# Editing a nanobody against archaeal adenosylmethionine decarboxylase

The surface that the nanobody covers on this archaeal adenosylmethionine decarboxylase has two parts: a loop rich in small residues and proline, and neighboring strands that display aromatic side chains beside a lysine-bearing turn. All complexes described here are modeled, and all outcomes are predicted from them rather than measured.

Target: MHIMVDYTGFFPTVDNAADWMINLMNRVIDESTALRVHSHIEEFDGATSPPGFAAVVLLDESHLTAHCYSQKGWLSIDCFTCGSTDTAAIITAMEAAIKAASPSLKLEKRHSENRFIIG

Starting nanobody: QVQLQESGGGLVQAGGSLRLSCAASGTLTEDEEDGWYRQAPGKQREWVAGIEYDGRTYYADFVKGRFTISRDNAKNTVFLQMNSLKPEDTAVYYCNRHKLFQPGAKTPWGKGTQVTVSS

Predicted starting complex, target first:
Amino acid sequence: MHIMVDYTGFFPTVDNAADWMINLMNRVIDESTALRVHSHIEEFDGATSPPGFAAVVLLDESHLTAHCYSQKGWLSIDCFTCGSTDTAAIITAMEAAIKAASPSLKLEKRHSENRFIIG
Amino acid sequence: QVQLQESGGGLVQAGGSLRLSCAASGTLTEDEEDGWYRQAPGKQREWVAGIEYDGRTYYADFVKGRFTISRDNAKNTVFLQMNSLKPEDTAVYYCNRHKLFQPGAKTPWGKGTQVTVSS
């Protein structure tokens, strides 16, 4: 299952949104049935693109990612999981925590796709 | 290849206004953004404002309420209206086009246009 979600209004009331996001992603994955293999976050300072961050949590044969333009308040989340892992539960947990930290969060788009199924 | 050319800079008194232009040789696509950046001597370049394909606009905190980005689709031209100018706004201003959330997918930087605000 692959779920992609786009939000606007992402202005979390936290000291460092990038650190907060990667810690949230790691915690949500560790509380799921997915196995976390690696995680990384890159911050963008605004010199060559709008400021923000890109985060990834590598799962056993899967991923959870978050991309943000922090002064625009844009947040895009992508979760792909294999096997019996509940992709929707991961996204629901992510969204609940993010909405709590950023009450102005607005869902703009959600799309779900079953991968490797043709036709 | 899309080319972007900046113009409209000059010398202005503090409190004054200027309108910058960014002429593009090609049409913006829905996954692209045009943005204004500036670089003062001895400082790192910084993002100022952005305009999306659908017309949504975004601003850095240090210019909010003073600067307005807009676009004339018929002329493939982006504008930056700068009001209530301060000496701290003195910089070379650049426009640039990039694909959203794709590092490295951006137009080359132009020569920019000098804005000088005297006290």

Numbering is sequential along each chain and follows no antibody scheme. The nanobody's framework lies against the target loop from Asp45 to Pro51, while its three variable loops (CDRs) mainly reach the target's His67 to Tyr69, Lys72 and Trp74. Each trial edits the best nanobody so far, called the template, and is compared with it. Edited residues always belong to the nanobody, and their contact partners to the target.

## 1. Tyr58Lys and Phe101Leu

Tyr58 in CDR2 rests against Lys72 and Trp74 and hydrogen-bonds to the latter. Phe101 in CDR3 covers His67, Cys68, Tyr69 and Trp74, with a backbone hydrogen bond to Tyr69. With lysine and leucine in their places, predicted binding is sharply reduced. No reliable complex emerges, possibly because both rings bordering Trp74 are lost.

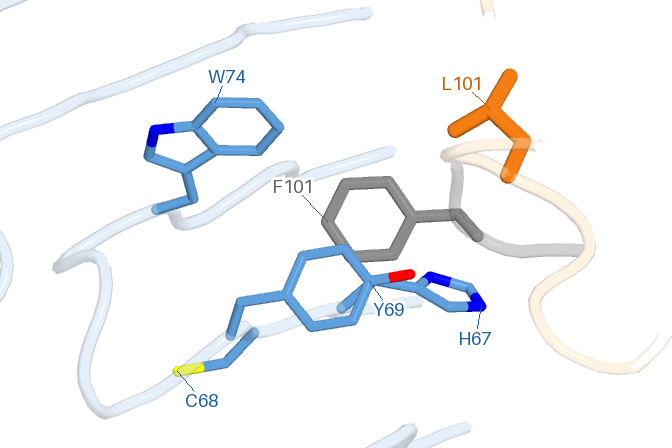
Phe101Leu, with the old side chain gray and the new one orange, beside target His67, Cys68, Tyr69 and Trp74 in blue. Only one of the repeated predictions is pictured each time, with dashes for its possible hydrogen bonds; some don't hold up in repeat predictions, and the text doesn't count them.

## 2. Tyr58Phe and Phe101Trp

Tyr58 loses its hydroxyl beside Trp74, and the ring covering His67 to Tyr69 grows. The variant is inferior by the score. Its placement is uncertain, so the contacts offer no explanation.

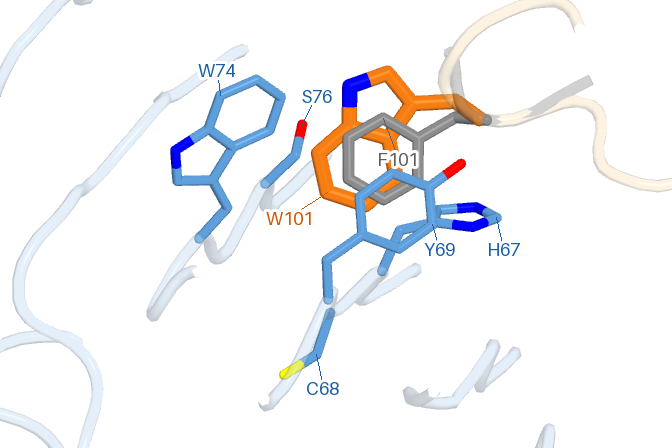
Phe101Trp with target His67, Cys68, Tyr69 and Trp74.

## 3. Glu33Asp and Tyr59Ile

Glu33 in CDR1 forms a salt bridge with Lys72, while Tyr59 in CDR2 only grazes Gln71. Predicted binding is greatly reduced, leaving no dependable pose. The shorter aspartate may reach the lysine poorly, although either edit could be responsible.

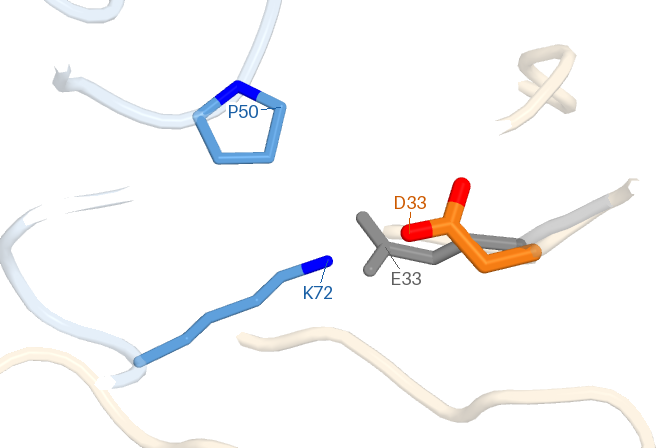
Glu33Asp with target Pro50 and Lys72.

## 4. Glu52Tyr, Tyr58Asp and Leu100Pro

Glu52 in CDR2 pairs with Lys72 and, like Tyr58 and CDR3's Leu100, lies against Trp74. This variant is far inferior by the score and has no settled orientation. Losing a salt bridge while reshaping the packing around Trp74 is a plausible cause.

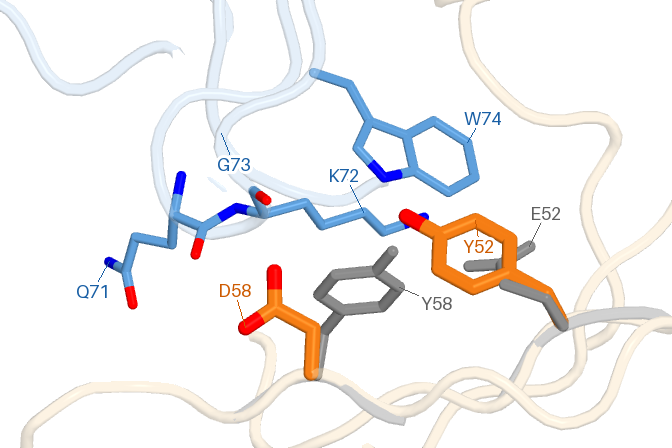
Tyr58Asp and Glu52Tyr with target Lys72 and Trp74.

## 5. Glu52Asp and Arg56Ser

These edits shorten the acid contacting Lys72 and Trp74 and remove a CDR2 arginine that skims Thr8 and Trp74. Predicted binding is essentially unchanged, and the template stays. Asp52 keeps the salt bridge and packing, Ser56 has no steady partner, and some other contacts shift. The retained charge probably helps make the pair tolerable.

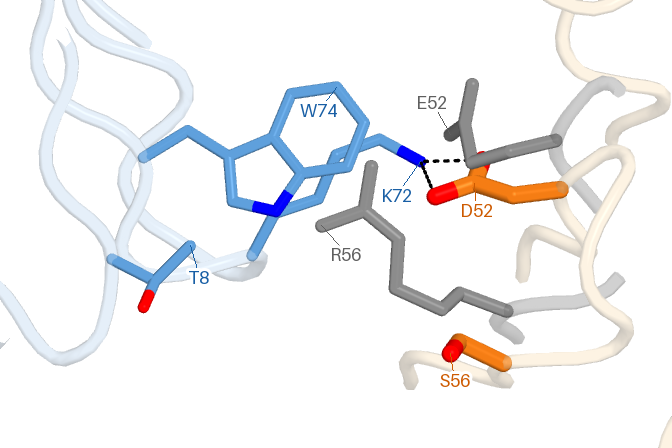
Glu52Asp and Arg56Ser with target Thr8, Lys72 and Trp74.

## 6. Tyr58Trp, Phe101Leu and Lys106Gln

Both rings bordering Trp74 change, as does CDR3's Lys106, which hydrogen-bonds to the backbone and side chain of Thr48. Predicted binding is reduced. The pose is unreliable, but leucine may cover the strands less fully than a flat ring.

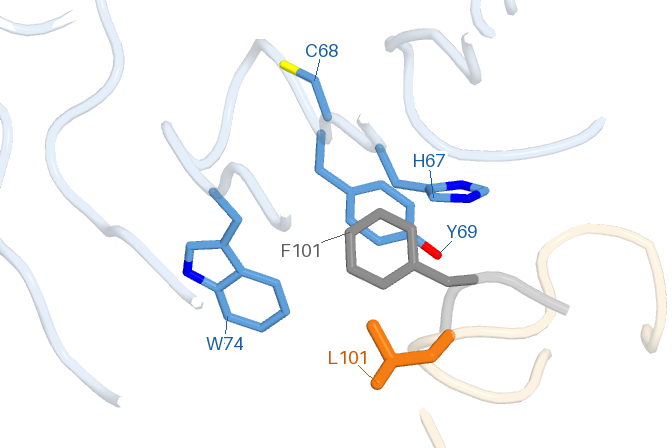
Phe101Leu with target His67, Cys68, Tyr69 and Trp74.

## 7. Tyr58Ile and Lys99Glu

Isoleucine replaces the ring against Lys72 and Trp74, and CDR3's Lys99, which brushes Tyr69, reverses charge. By the score, the result is far inferior. No clear pose forms; a branched side chain may substitute poorly for the ring, though the charge reversal could also contribute.

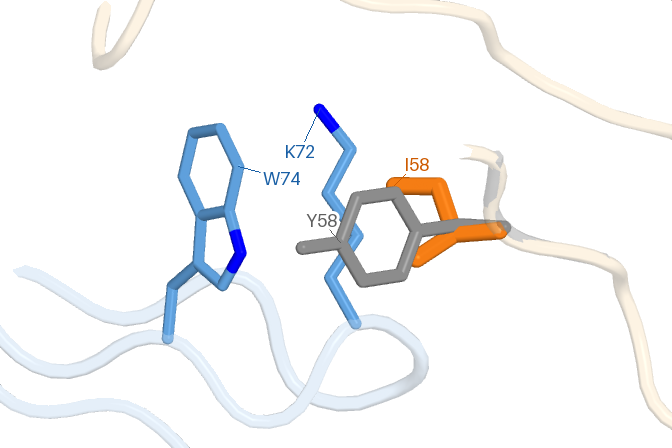
Tyr58Ile with target Lys72 and Trp74.

## 8. Tyr59Leu and Phe101Trp

Tyr59, marginally in contact with Gln71, becomes leucine as the ring over His67 to Tyr69 enlarges. Predicted binding is strongly reduced, and the placement is doubtful. Together with trial 3, this hints that Tyr59 supports the shape of CDR2, but neither trial isolates it.

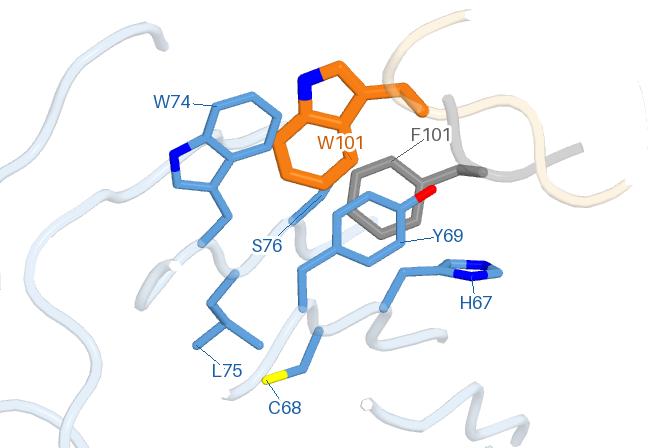
Phe101Trp with target His67, Tyr69, Trp74 and Ser76.

## 9. Tyr58Lys and His98Gln

Tyr58 adjoins Lys72 and Trp74, and His98 in CDR3 sits against Pro50. Replacing them gives a design far inferior by the score, with no trustworthy pose. Lysine may both forfeit ring packing and repel the target's Lys72.

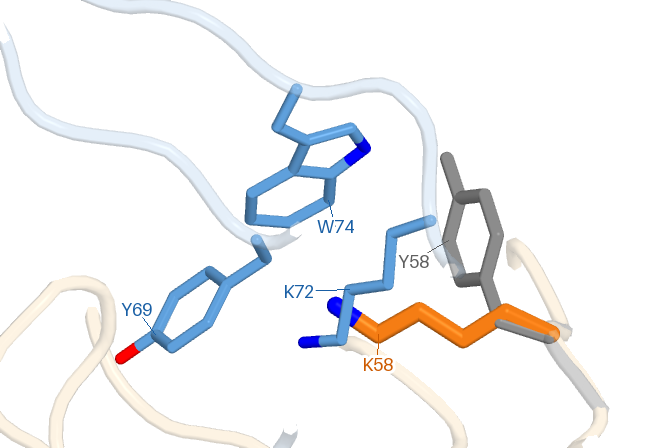
Tyr58Lys with target Tyr69, Lys72 and Trp74.

## 10. Tyr58Phe, His98Asn and Lys106Asn

The hydroxyl beside Trp74 is removed, and asparagines replace the histidine on Pro50 and the lysine bonded to Thr48. Predicted binding is improved, and this design becomes the template.

Phe58 still packs against Lys72 and Trp74, without the hydrogen bond. Asn98 only grazes Pro50, Asn106 keeps the bond to the Thr48 backbone, and nanobody Pro103 now meets target Phe44. The ring at 58 thus appears to matter more than its hydroxyl. Smaller side chains may also let CDR3 settle better, though no single edit can be credited.

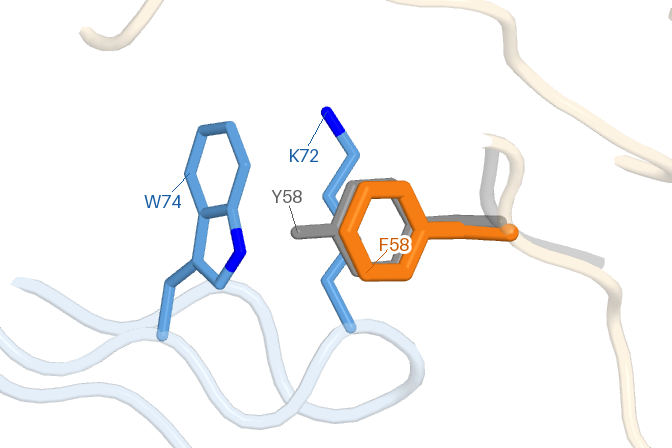
Tyr58Phe with target Lys72 and Trp74.

## 11. Glu52Asp, Leu100Asn and Phe101Tyr

All three original residues touch Trp74, and Glu52 also pairs with Lys72. Against the new template, predicted binding is greatly reduced, with no well-defined complex. Since Asp52 is tolerated in trial 5, the new polar groups at 100 and 101 are the likelier cause, perhaps being costly to bury.

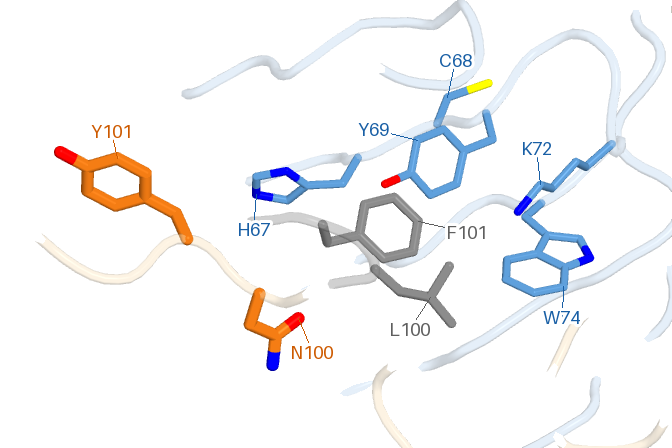
Phe101Tyr and Leu100Asn with target His67, Tyr69, Lys72 and Trp74.

## 12. Phe58His, Leu100Ile and Asn106Ser

Phe58 and Leu100 lie against Trp74, while Asn106 bonds to the Thr48 backbone. The edited design is inferior by the score. It adopts a different pose: His58 meets Phe11, Ile100 scarcely reaches Thr8 and Trp74, and Ser106 has no lasting contact. Looser packing around Trp74 may permit the shift.

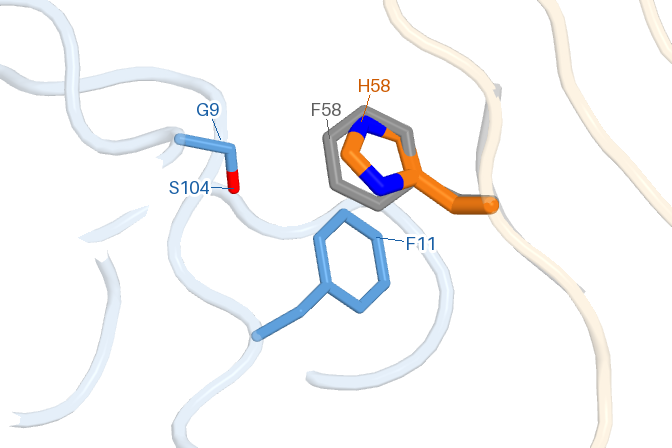
Phe58His with target Gly9, Phe11 and Ser104.

## 13. Leu100Arg and Phe101Trp

Larger residues replace the leucine on Trp74 and the phenylalanine spanning His67 to Tyr69 and Trp74. The variant is superior by the score, and both edits carry forward.

Arg100 lies against Trp74, where its long cationic side chain may suit the indole ring. Trp101 retains the contacts from His67 to Tyr69, including the backbone bond, but leaves Trp74. Nanobody Glu33 gains contact with Pro50, and Pro103 loses Phe44. Because Trp101 also appears in the inferior variants of trials 2 and 8, any benefit from it probably depends on context.

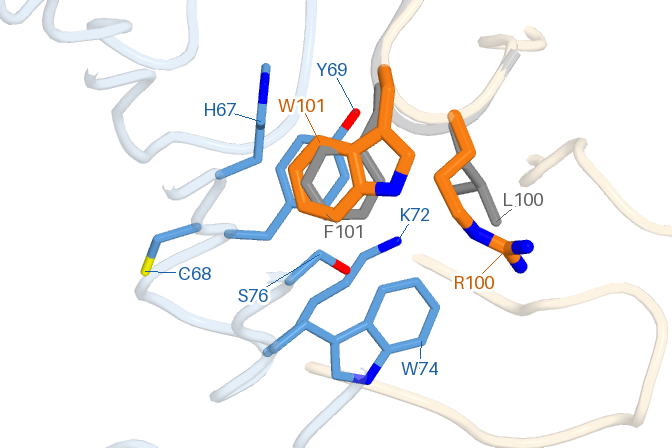
Phe101Trp and Leu100Arg with target His67, Cys68, Tyr69 and Trp74.

## 14. Glu33Met, Arg56Asn and Phe58Pro

Glu33 touches Pro50 and pairs with Lys72, Arg56 skims Thr8 and Trp74, and Phe58 rests on Lys72 and Trp74. Predicted binding is sharply reduced. The nanobody finds no reliable position, plausibly because Lys72 loses both an acid and a ring, and proline may distort the backbone.

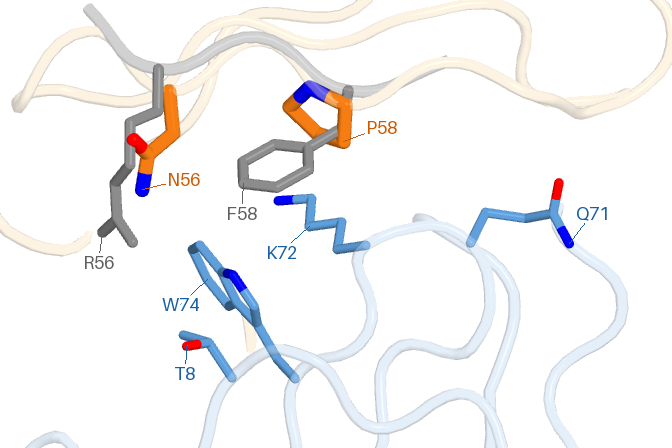
Phe58Pro and Arg56Asn with target Thr8, Lys72 and Trp74.

## 15. Asn98Gln and Arg100Trp

In this template, Asn98 contacts Ser49 and Arg100 contacts Trp74. The substitutions prove far inferior by the score. Both contacts persist, and Gln98 adds a hydrogen bond to the Thr48 backbone while the Trp100 backbone bonds to Tyr69. However, nanobody Glu33, Tyr37 and Trp101 lose Pro50, Ala47 and Cys68, respectively. Added bulk may disturb the fit, but the contacts do not explain so large a decline.

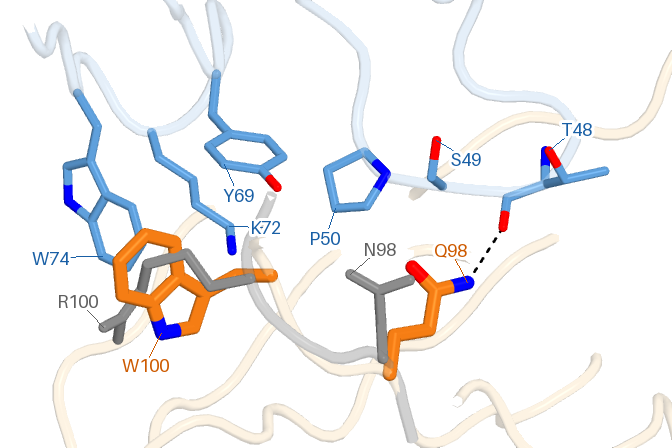
Asn98Gln and Arg100Trp with target Thr48, Ser49, Tyr69 and Trp74.

## 16. Phe58Trp and Tyr59Ser

The ring on Lys72 and Trp74 grows, and the tyrosine grazing Gln71 shrinks. Predicted binding is reduced. Both positions keep the same partners, so the contacts leave the cause open.

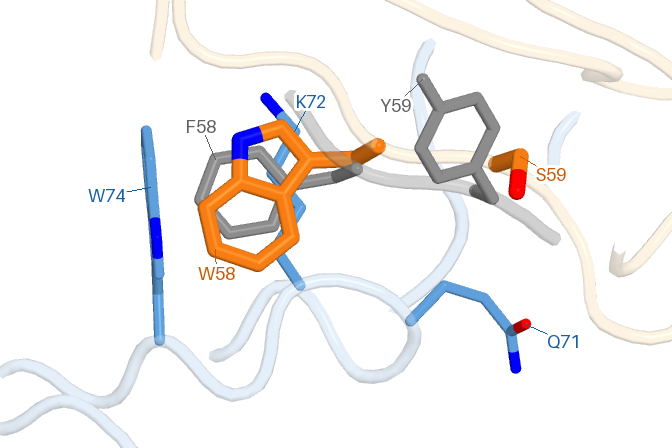
Phe58Trp and Tyr59Ser with target Gln71, Lys72 and Trp74.

## 17. Asn106Glu and Thr107Ser

Asn106 bonds to the Thr48 backbone, whereas its CDR3 neighbor Thr107 has no steady partner. Predicted binding is improved, and the variant becomes the template.

Neither new residue holds a target contact. Instead, nanobody Asn98 and the backbone of Ala105 hydrogen-bond to the Thr48 backbone, and Asn98 gains Pro50 as Glu33 loses it. The benefit is probably indirect, arising from a repositioned CDR3.

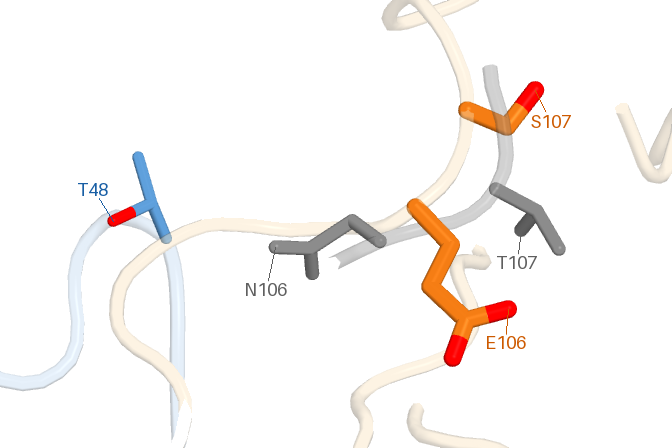
Asn106Glu and Thr107Ser with target Thr48.

## Final design and target preferences

The best design is that of trial 17, which is far superior to the starting nanobody by the score and has a confidently modeled interface. It carries Tyr58Phe, His98Asn, Leu100Arg, Phe101Trp, Lys106Glu and Thr107Ser.

Final nanobody: QVQLQESGGGLVQAGGSLRLSCAASGTLTEDEEDGWYRQAPGKQREWVAGIEYDGRTFYADFVKGRFTISRDNAKNTVFLQMNSLKPEDTAVYYCNRNKRWQPGAESPWGKGTQVTVSS

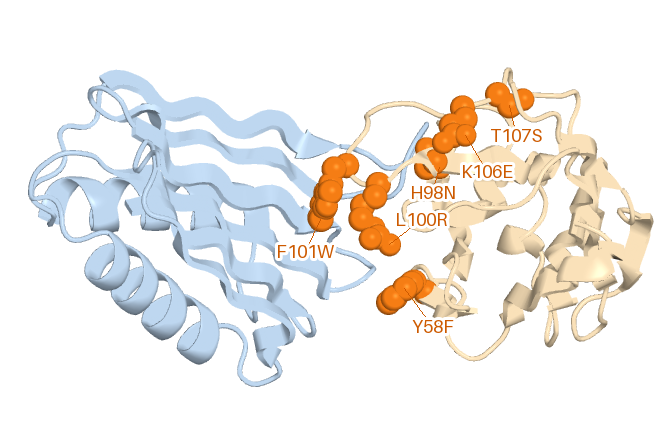
The final complex, with the target pale blue, the nanobody pale orange and side chains that differ from the start as orange spheres.

Around the target's Lys72 and Trp74, the predictions favor acids at nanobody positions 33 and 52, phenylalanine at 58, and arginine at 100 together with tryptophan at 101, which also covers target His67 to Tyr69. Along the target loop, they favor a compact asparagine at 98 and a CDR3 backbone that reaches Thr48, as seen with Glu106 and Ser107. The nanobody's unedited framework residues Tyr37, Gln44, Arg45, Trp47 and Trp109 also hold this loop, and Asp61 bonds to target Gln71.

The predictions disfavor combinations that put charged, aliphatic or proline residues at 58, leucine at 101 or glutamine at 98, or that replace Glu33 or Tyr59. Because every trial combines edits, these preferences are inferences about side chains working together.